# Side-chain preferences at a helical interface with a TetR/AcrR regulator

Target, a bacterial TetR/AcrR family transcriptional regulator: MASRKEQKRMTREAILDAALEEFEEVGFEDATLRSIAGRADISAGSIIHHFGDKRQLLHAALFADLEETMAAALEAPGEGPLVEQLMQLTRVVFGYYRRRPDLSRTLLKESLFAEPPWAQRFAGQVAQIHAKIAQLAQGAIERGELRADTDIALLGMSYFSFFYFALISWVQGAYEHPVALVERQLIQHLDGLRP

Starting minibinder, 91 residues: GKLNKLLVKLMPDPPPQYQEQFEDLMEKAEDLEDDLDDDDDDDDDDDDDDIDEVIEQAQELAQKLIEDGVGMAPMFVIFYLIAILKSRRSR

Computed backbone of the complex, before any changes:
Amino acid sequence: MASRKEQKRMTREAILDAALEEFEEVGFEDATLRSIAGRADISAGSIIHHFGDKRQLLHAALFADLEETMAAALEAPGEGPLVEQLMQLTRVVFGYYRRRPDLSRTLLKESLFAEPPWAQRFAGQVAQIHAKIAQLAQGAIERGELRADTDIALLGMSYFSFFYFALISWVQGAYEHPVALVERQLIQHLDGLRP
Amino acid sequence: GKLNKLLVKLMPDPPPQYQEQFEDLMEKAEDLEDDLDDDDDDDDDDDDDDIDEVIEQAQELAQKLIEDGVGMAPMFVIFYLIAILKSRRSR
Repeated sequence: MASRKEQKRMTREAILDAALEEFEEVGFEDATLRSIAGRADISAGSIIHHFGDKRQLLHAALFADLEETMAAALEAPGEGPLVEQLMQLTRVVFGYYRRRPDLSRTLLKESLFAEPPWAQRFAGQVAQIHAKIAQLAQGAIERGELRADTDIALLGMSYFSFFYFALISWVQGAYEHPVALVERQLIQHLDGLRP
Repeated sequence: GKLNKLLVKLMPDPPPQYQEQFEDLMEKAEDLEDDLDDDDDDDDDDDDDDIDEVIEQAQELAQKLIEDGVGMAPMFVIFYLIAILKSRRSR
């Protein structure tokens, strides 16, 4: 039998999954705590107890879903040139947004501009990806693909500049092929860092 | 070793309120790196347990940094260490 702590964690996960399904299906404005509770087979009072209100539930659901996506992205890079490693990570994260096209604008806005404590929690997720990119770049230096004096932290910041420009542009309908755009930016950028 | 030199380069002066925690973690990571680079290549589960213990300590510090809103640079360094340690697990 699951411990009390494990049972509470399983209930929280069920609520978050139900929330994302409902938000994607009917949109944030039309979703209600009652409809989410019905989907999760619990009371709306239980959702209020765990999360407070619908916006807090959205942040918690988005954070949890991004944790899953980030875990996949961190594991995605295999062997090969740095550009290929970075594009494997990129495709996983863009895949997340593409699977939720009706919610993607809200998800991007809330992840970027949330208030505390969610601001710090999303910043932690970004820091994890940034550190992974730096690790991959250090490996590329060691393989002789990049100059020895490459600033690996700055390279990660440059990646995020390309990534967010492409994602924002795609969400706003200004650019159709964001993953291809990131790849072209990376190829040009990394070519300038060759030994 | 190599890892310690890179971590110091990434953040030469840890935030003062976490300095002991950073120093302890860096020392444990350095000791672990030396053991893993030993010529004895018996990569049994004990090595993974030692790595996982340091990863857990690093994760606890990262969580505290997030809760305290310390800033991106310290978080980046800790997560970089975690990424390196995970890459060193036997597999």

The site is a helical surface running from target Gln120 to Gln138, with Ile152 and Ala153 alongside. Small residues, including Gly124, Ala127, Ala131 and Ala134, lie among longer polar ones. The binder meets it mainly through Met72, Met75, Phe76, Phe79, Tyr80, Ala83 and Ile84 of helix 4, together with Ile66 of helix 3.

All structures and binding outcomes here come from computation, and none is an experimental measurement. Each trial mutates the parent, meaning the best design so far, and is compared with it.

## Helix 1 and the middle of helix 4

The first trial, L6V, ranks worse than the starting design. Binder Leu6, in helix 1, only grazes target Gln138 and Ile152, yet with the shorter valine the complex cannot be modelled with confidence. So light a contact does not readily explain the result.

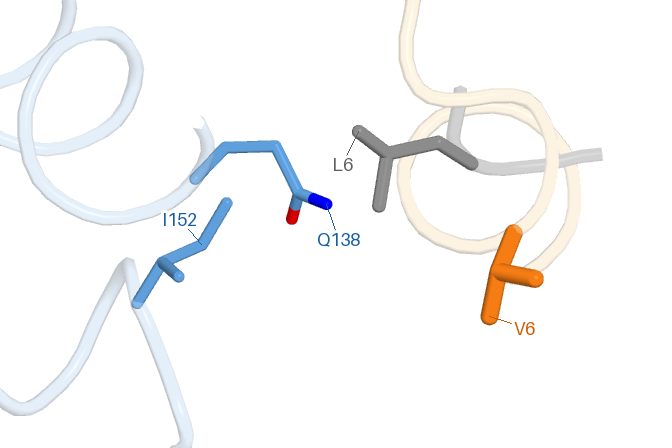
L6V overlaid on the parent's pose near target Gln138 and Ile152, with the old side chain gray, the new one orange and target residues blue. Here and below, any dashes link polar atoms that lie close in one sampled model; only those that persist from model to model count as bonds in the text.

With F79K, predicted affinity is far lower. Binder Phe79 rests against target Ala127 and Gln128, and the lysine variant has no reliable placement. A flexible, charged chain is probably a poor substitute for a flat ring on this surface.

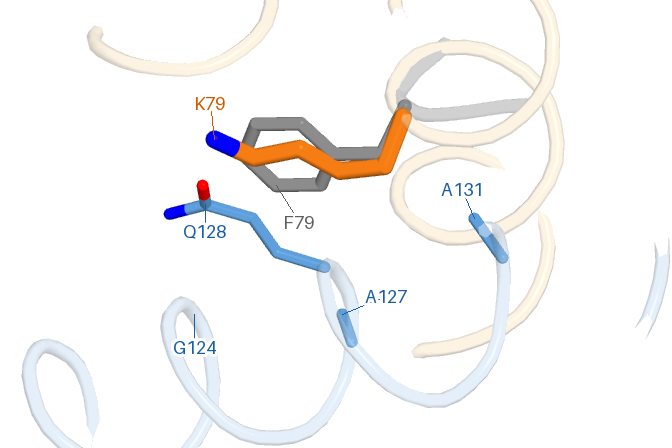
F79K overlaid on the parent's pose, with target Gly124, Ala127, Gln128 and Ala131.

The predicted effect of Y80P is strongly negative. Binder Tyr80 spans target Ala134, Gln135 and Ile152, whereas proline leaves the binding mode uncertain. Proline removes the ring and lacks a backbone amide hydrogen, so it may also distort helix 4.

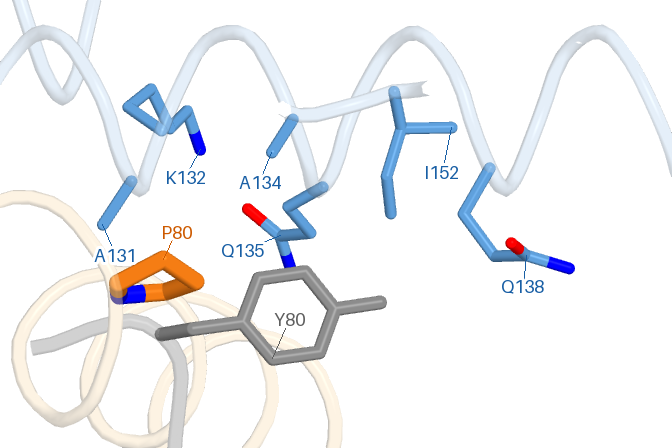
Y80P overlaid on the parent's pose, with target residues including Ala134, Gln135 and Ile152.

## The flanking contacts of helices 3 and 1

I66W is far inferior by the score. Binder Ile66 sits against target Gln120, Arg121 and Gly124, and no convincing complex emerges with tryptophan. Glycine lets a partner come close to the target backbone, which may leave too little room for an indole.

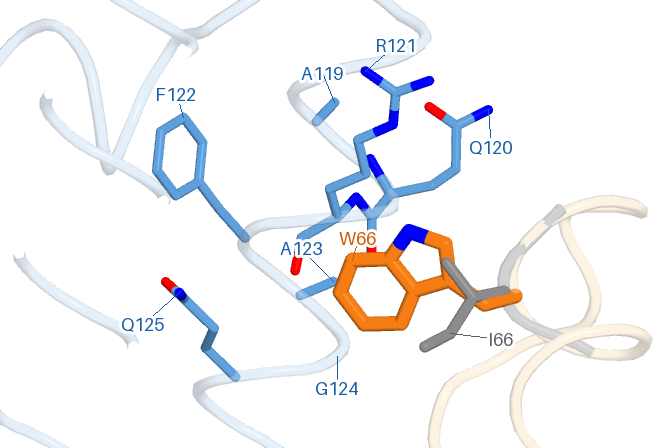
I66W overlaid on the parent's pose, beside target Ala119 through Gln125.

L10M is predicted to be harmless, ranking about level with the parent. Binder Leu10 has no persistent contact with the target, while methionine reaches target Ile152. The added contact brings no evident advantage, and leucine stays.

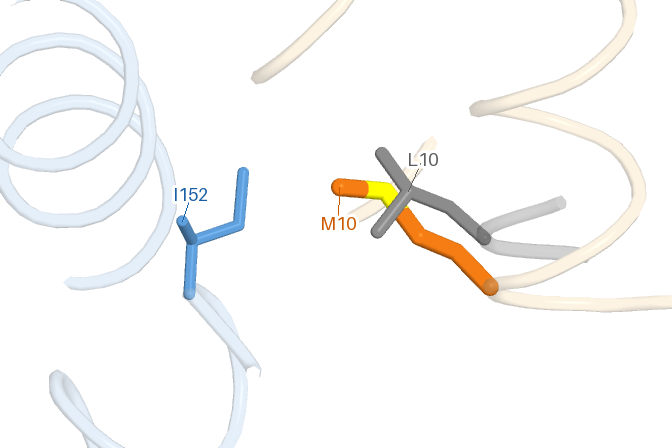
L10M beside target Ile152.

The next trial, I66Y, ranks far worse. Isoleucine's fit against target Gln120, Arg121 and Gly124 again gives way to an uncertain placement. The two aromatic replacements together suggest that this position needs a compact side chain.

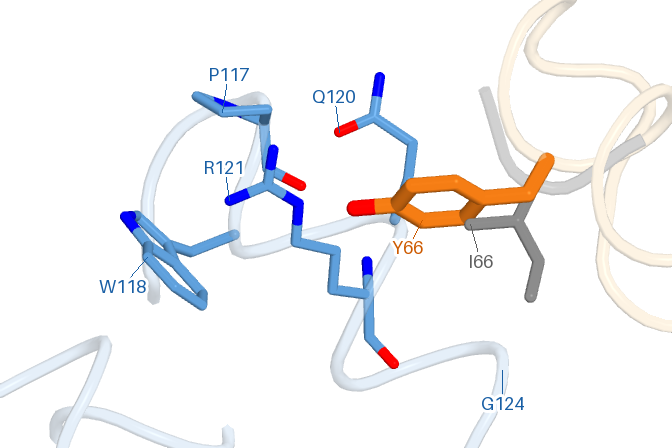
I66Y overlaid on the parent's pose, with target Pro117, Trp118, Gln120, Arg121 and Gly124.

## Helix 4 around target His130

F76L is predicted to be very harmful. Binder Phe76 lies among target His130, Ala131, Ala134 and Ala153, and the leucine variant yields no dependable model of the complex. Leucine is also hydrophobic, so the ring's size and flatness are probably what the three alanines and the histidine require.

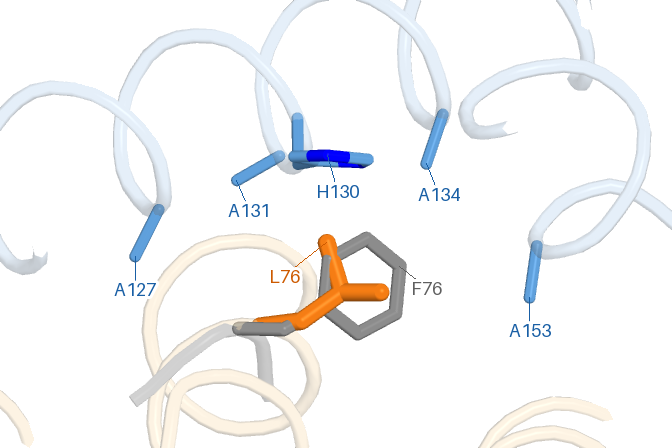
F76L with target Ala127, His130, Ala131, Ala134 and Ala153.

For M72Y, predicted affinity is far higher. Binder Met72 touches target Ala123, Val126 and Ala127. Tyrosine keeps the Ala127 contact and both packs against and hydrogen bonds to target His130, while binder Phe79 picks up a contact with target Gly124. A rigid ring with a polar tip plausibly suits a nonpolar patch bordered by histidine, although the trial cannot separate the ring's contribution from the hydroxyl's. This variant becomes the parent.

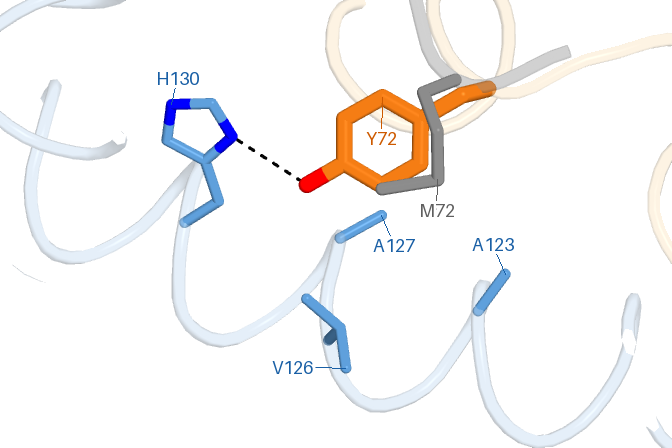
M72Y with target Ala123, Val126, Ala127 and His130.

Repeated with Tyr72 in place, F76L again ranks far worse. The phenylalanine's contacts with target His130 and the three alanines give way, as before, to an unresolved binding mode. The neighbouring tyrosine evidently does not compensate for losing this ring.

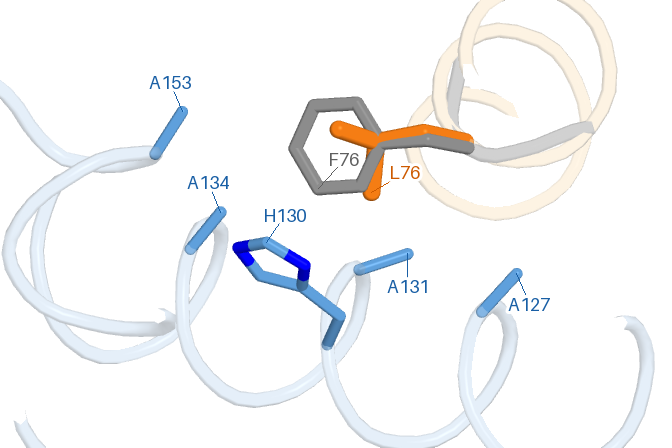
F76L in the Tyr72 parent, with target Ala127, His130, Ala131, Ala134 and Ala153.

## The charged margins

A83E is superior by the score. Binder Ala83 touches only target Gln135. Glutamate preserves that contact and extends to target Lys132, packing against it and forming a salt bridge. The gain likely reflects both longer reach and complementary charge, and Glu83 joins Tyr72 in the parent.

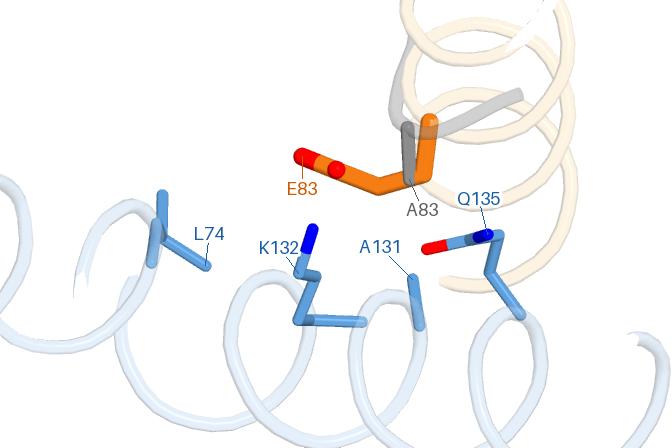
A83E with target Leu74, Ala131, Lys132 and Gln135.

The predicted effect of E67Y is negative. In the parent, Glu67 of binder helix 3 forms a salt bridge with target Arg121, whereas tyrosine makes no lasting contact with the target. Losing the charge pair with nothing in return is the simplest explanation.

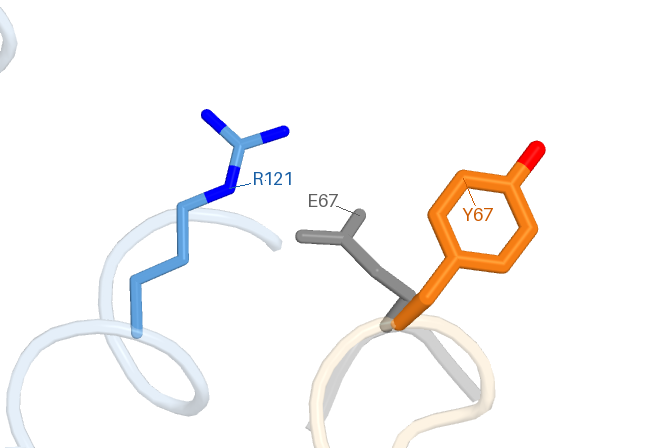
E67Y beside target Arg121.

## Helix 4 along target Ala127 to Gln135

F79I gives a far lower predicted affinity. Where binder Phe79 covers target Ala127 and Gln128, isoleucine fails to support a well-defined complex. Taken with the lysine result, this suggests that hydrophobicity alone is insufficient and that a broad, flat side chain matters.

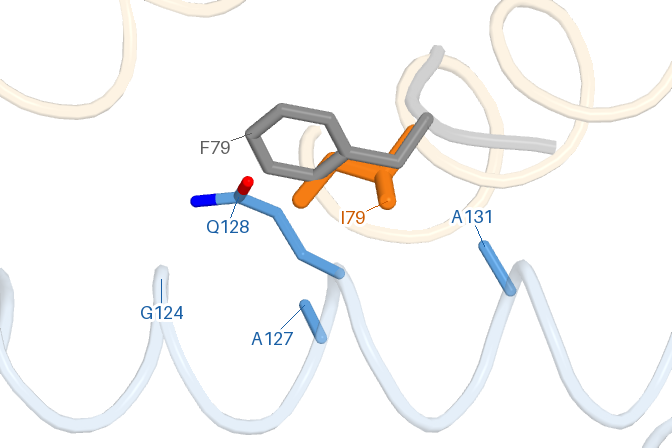
F79I overlaid on the parent's pose, with target Gly124, Ala127, Gln128 and Ala131.

Y80I ranks worse than the parent. Isoleucine retains target Ala134 and adds Ala131, but gives up tyrosine's contacts with Gln135 and Ile152. Binder Tyr72 also loses a contact with target Val126 that is seen in some models of the parent. The branched side chain appears too short to span this patch.

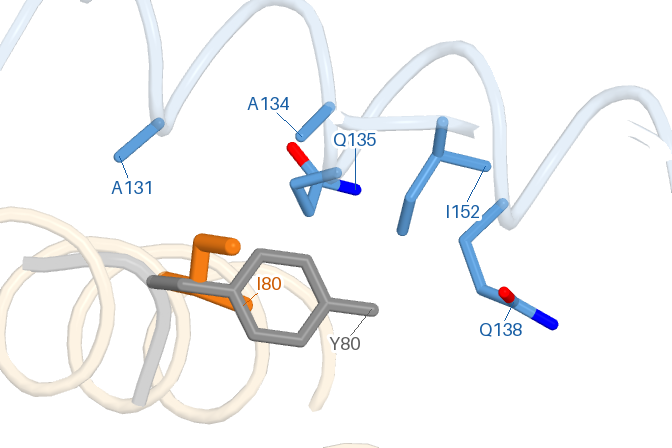
Y80I with target Ala131, Ala134, Gln135, Gln138 and Ile152.

Y80W is likewise inferior by the score. Tryptophan keeps target Ala134, Gln135 and Ile152, adds Ala131 and hydrogen bonds to Gln135, and binder Glu83 now touches target Ala131 as well. These extra contacts do not account for the decline. The larger ring may fit with some strain.

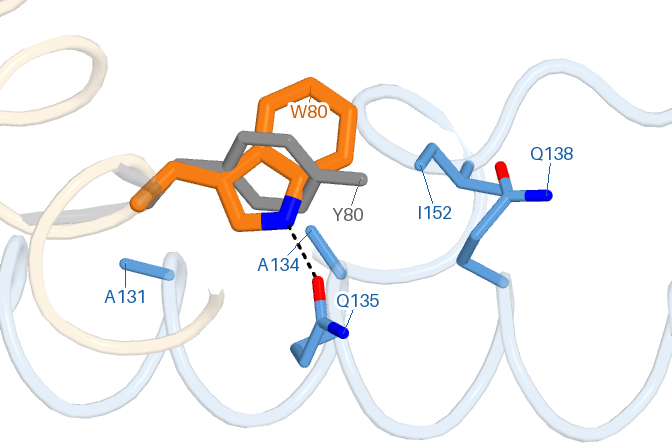
Y80W with target Ala131, Ala134, Gln135, Gln138 and Ile152.

Y80F is predicted to be helpful. Phenylalanine meets the same target residues as tyrosine, Ala134, Gln135 and Ile152, so the contacts alone do not reveal why. One inference is that a six-membered ring already has the appropriate size, while the hydroxyl pays a cost for leaving water without gaining a partner. Phe80 is carried forward with Tyr72 and Glu83.

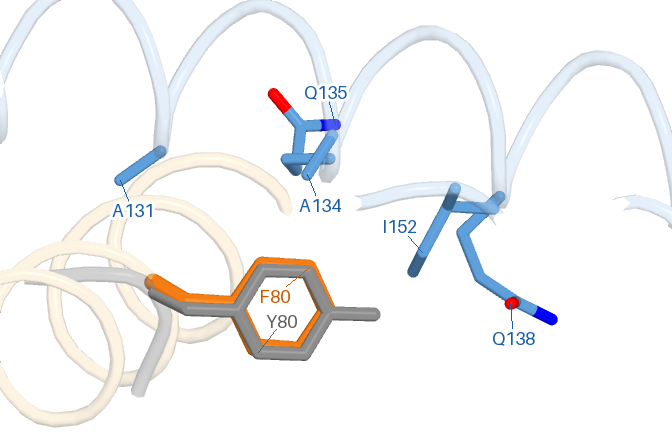
Y80F with target Ala131, Ala134, Gln135, Gln138 and Ile152.

F79Y leaves the score essentially unchanged. Tyrosine lies against target Ala127 and Gln128 just as phenylalanine does. Unlike lysine and isoleucine, it preserves the ring, which seems to be the important feature, and its hydroxyl appears to be tolerated. The parent keeps Phe79.

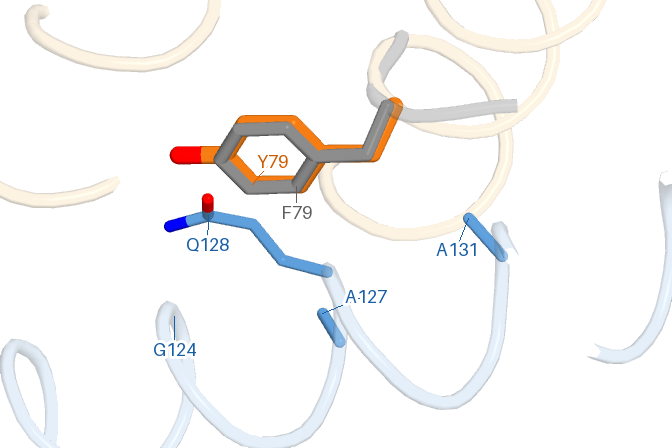
F79Y with target Gly124, Ala127, Gln128 and Ala131.

## Helix 1 beside target Gln138

L6Y ranks far worse. In this parent, binder Leu6 packs against target Gln138, and with tyrosine the binder can no longer be placed reliably. Since both a smaller and a larger residue rank below leucine, it may fill a closely fitted space, perhaps partly within the binder itself.

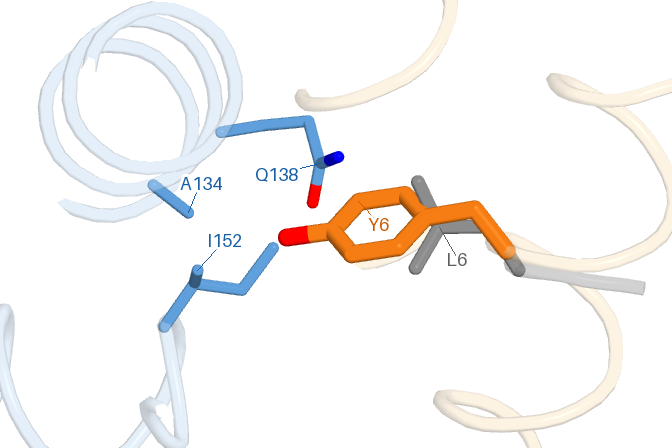
L6Y overlaid on the parent's pose, with target Ala134, Gln138 and Ile152.

## The interface as a whole

The best design combines M72Y, Y80F and A83E. It ranks far better than the starting design, and its interface is predicted with confidence.

Final sequence: GKLNKLLVKLMPDPPPQYQEQFEDLMEKAEDLEDDLDDDDDDDDDDDDDDIDEVIEQAQELAQKLIEDGVGYAPMFVIFFLIEILKSRRSR

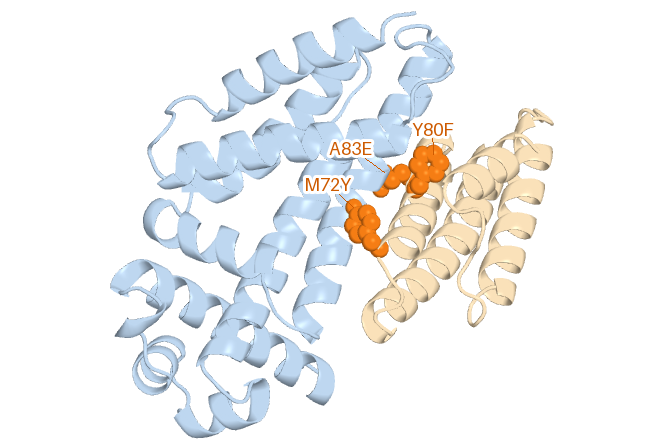
The final complex, with the target pale blue, the binder pale orange and the side chains that differ from the start as orange spheres.

The predictions favor a row of aromatic rings on binder helix 4, laid over the target's alanine-rich surface. Position 72 prefers tyrosine to methionine, covering target Val126 and Ala127 and hydrogen bonding to His130. Position 76 prefers phenylalanine to leucine against target His130, Ala131, Ala134 and Ala153. Position 79 accepts phenylalanine or tyrosine over target Ala127 and Gln128, while position 80 does best with phenylalanine against target Ala134, Gln135 and Ile152.

At the margins, the models favor glutamate at binder positions 67 and 83, opposite target Arg121 and Lys132 respectively. They also favor keeping the aliphatic Ile66 near target Gly124 and Leu6 near target Gln138. Binder Met75 and Ile84 contribute packing, but no trial tests them.

The substitutions predicted to be harmful, and so best avoided, are leucine at binder position 76, lysine or isoleucine at 79, and proline, isoleucine or tryptophan at 80. The same holds for large aromatics at 66, valine or tyrosine at 6, and tyrosine in place of Glu67. Matching shape and charge at each position appears to matter more to this target than simply adding contacts.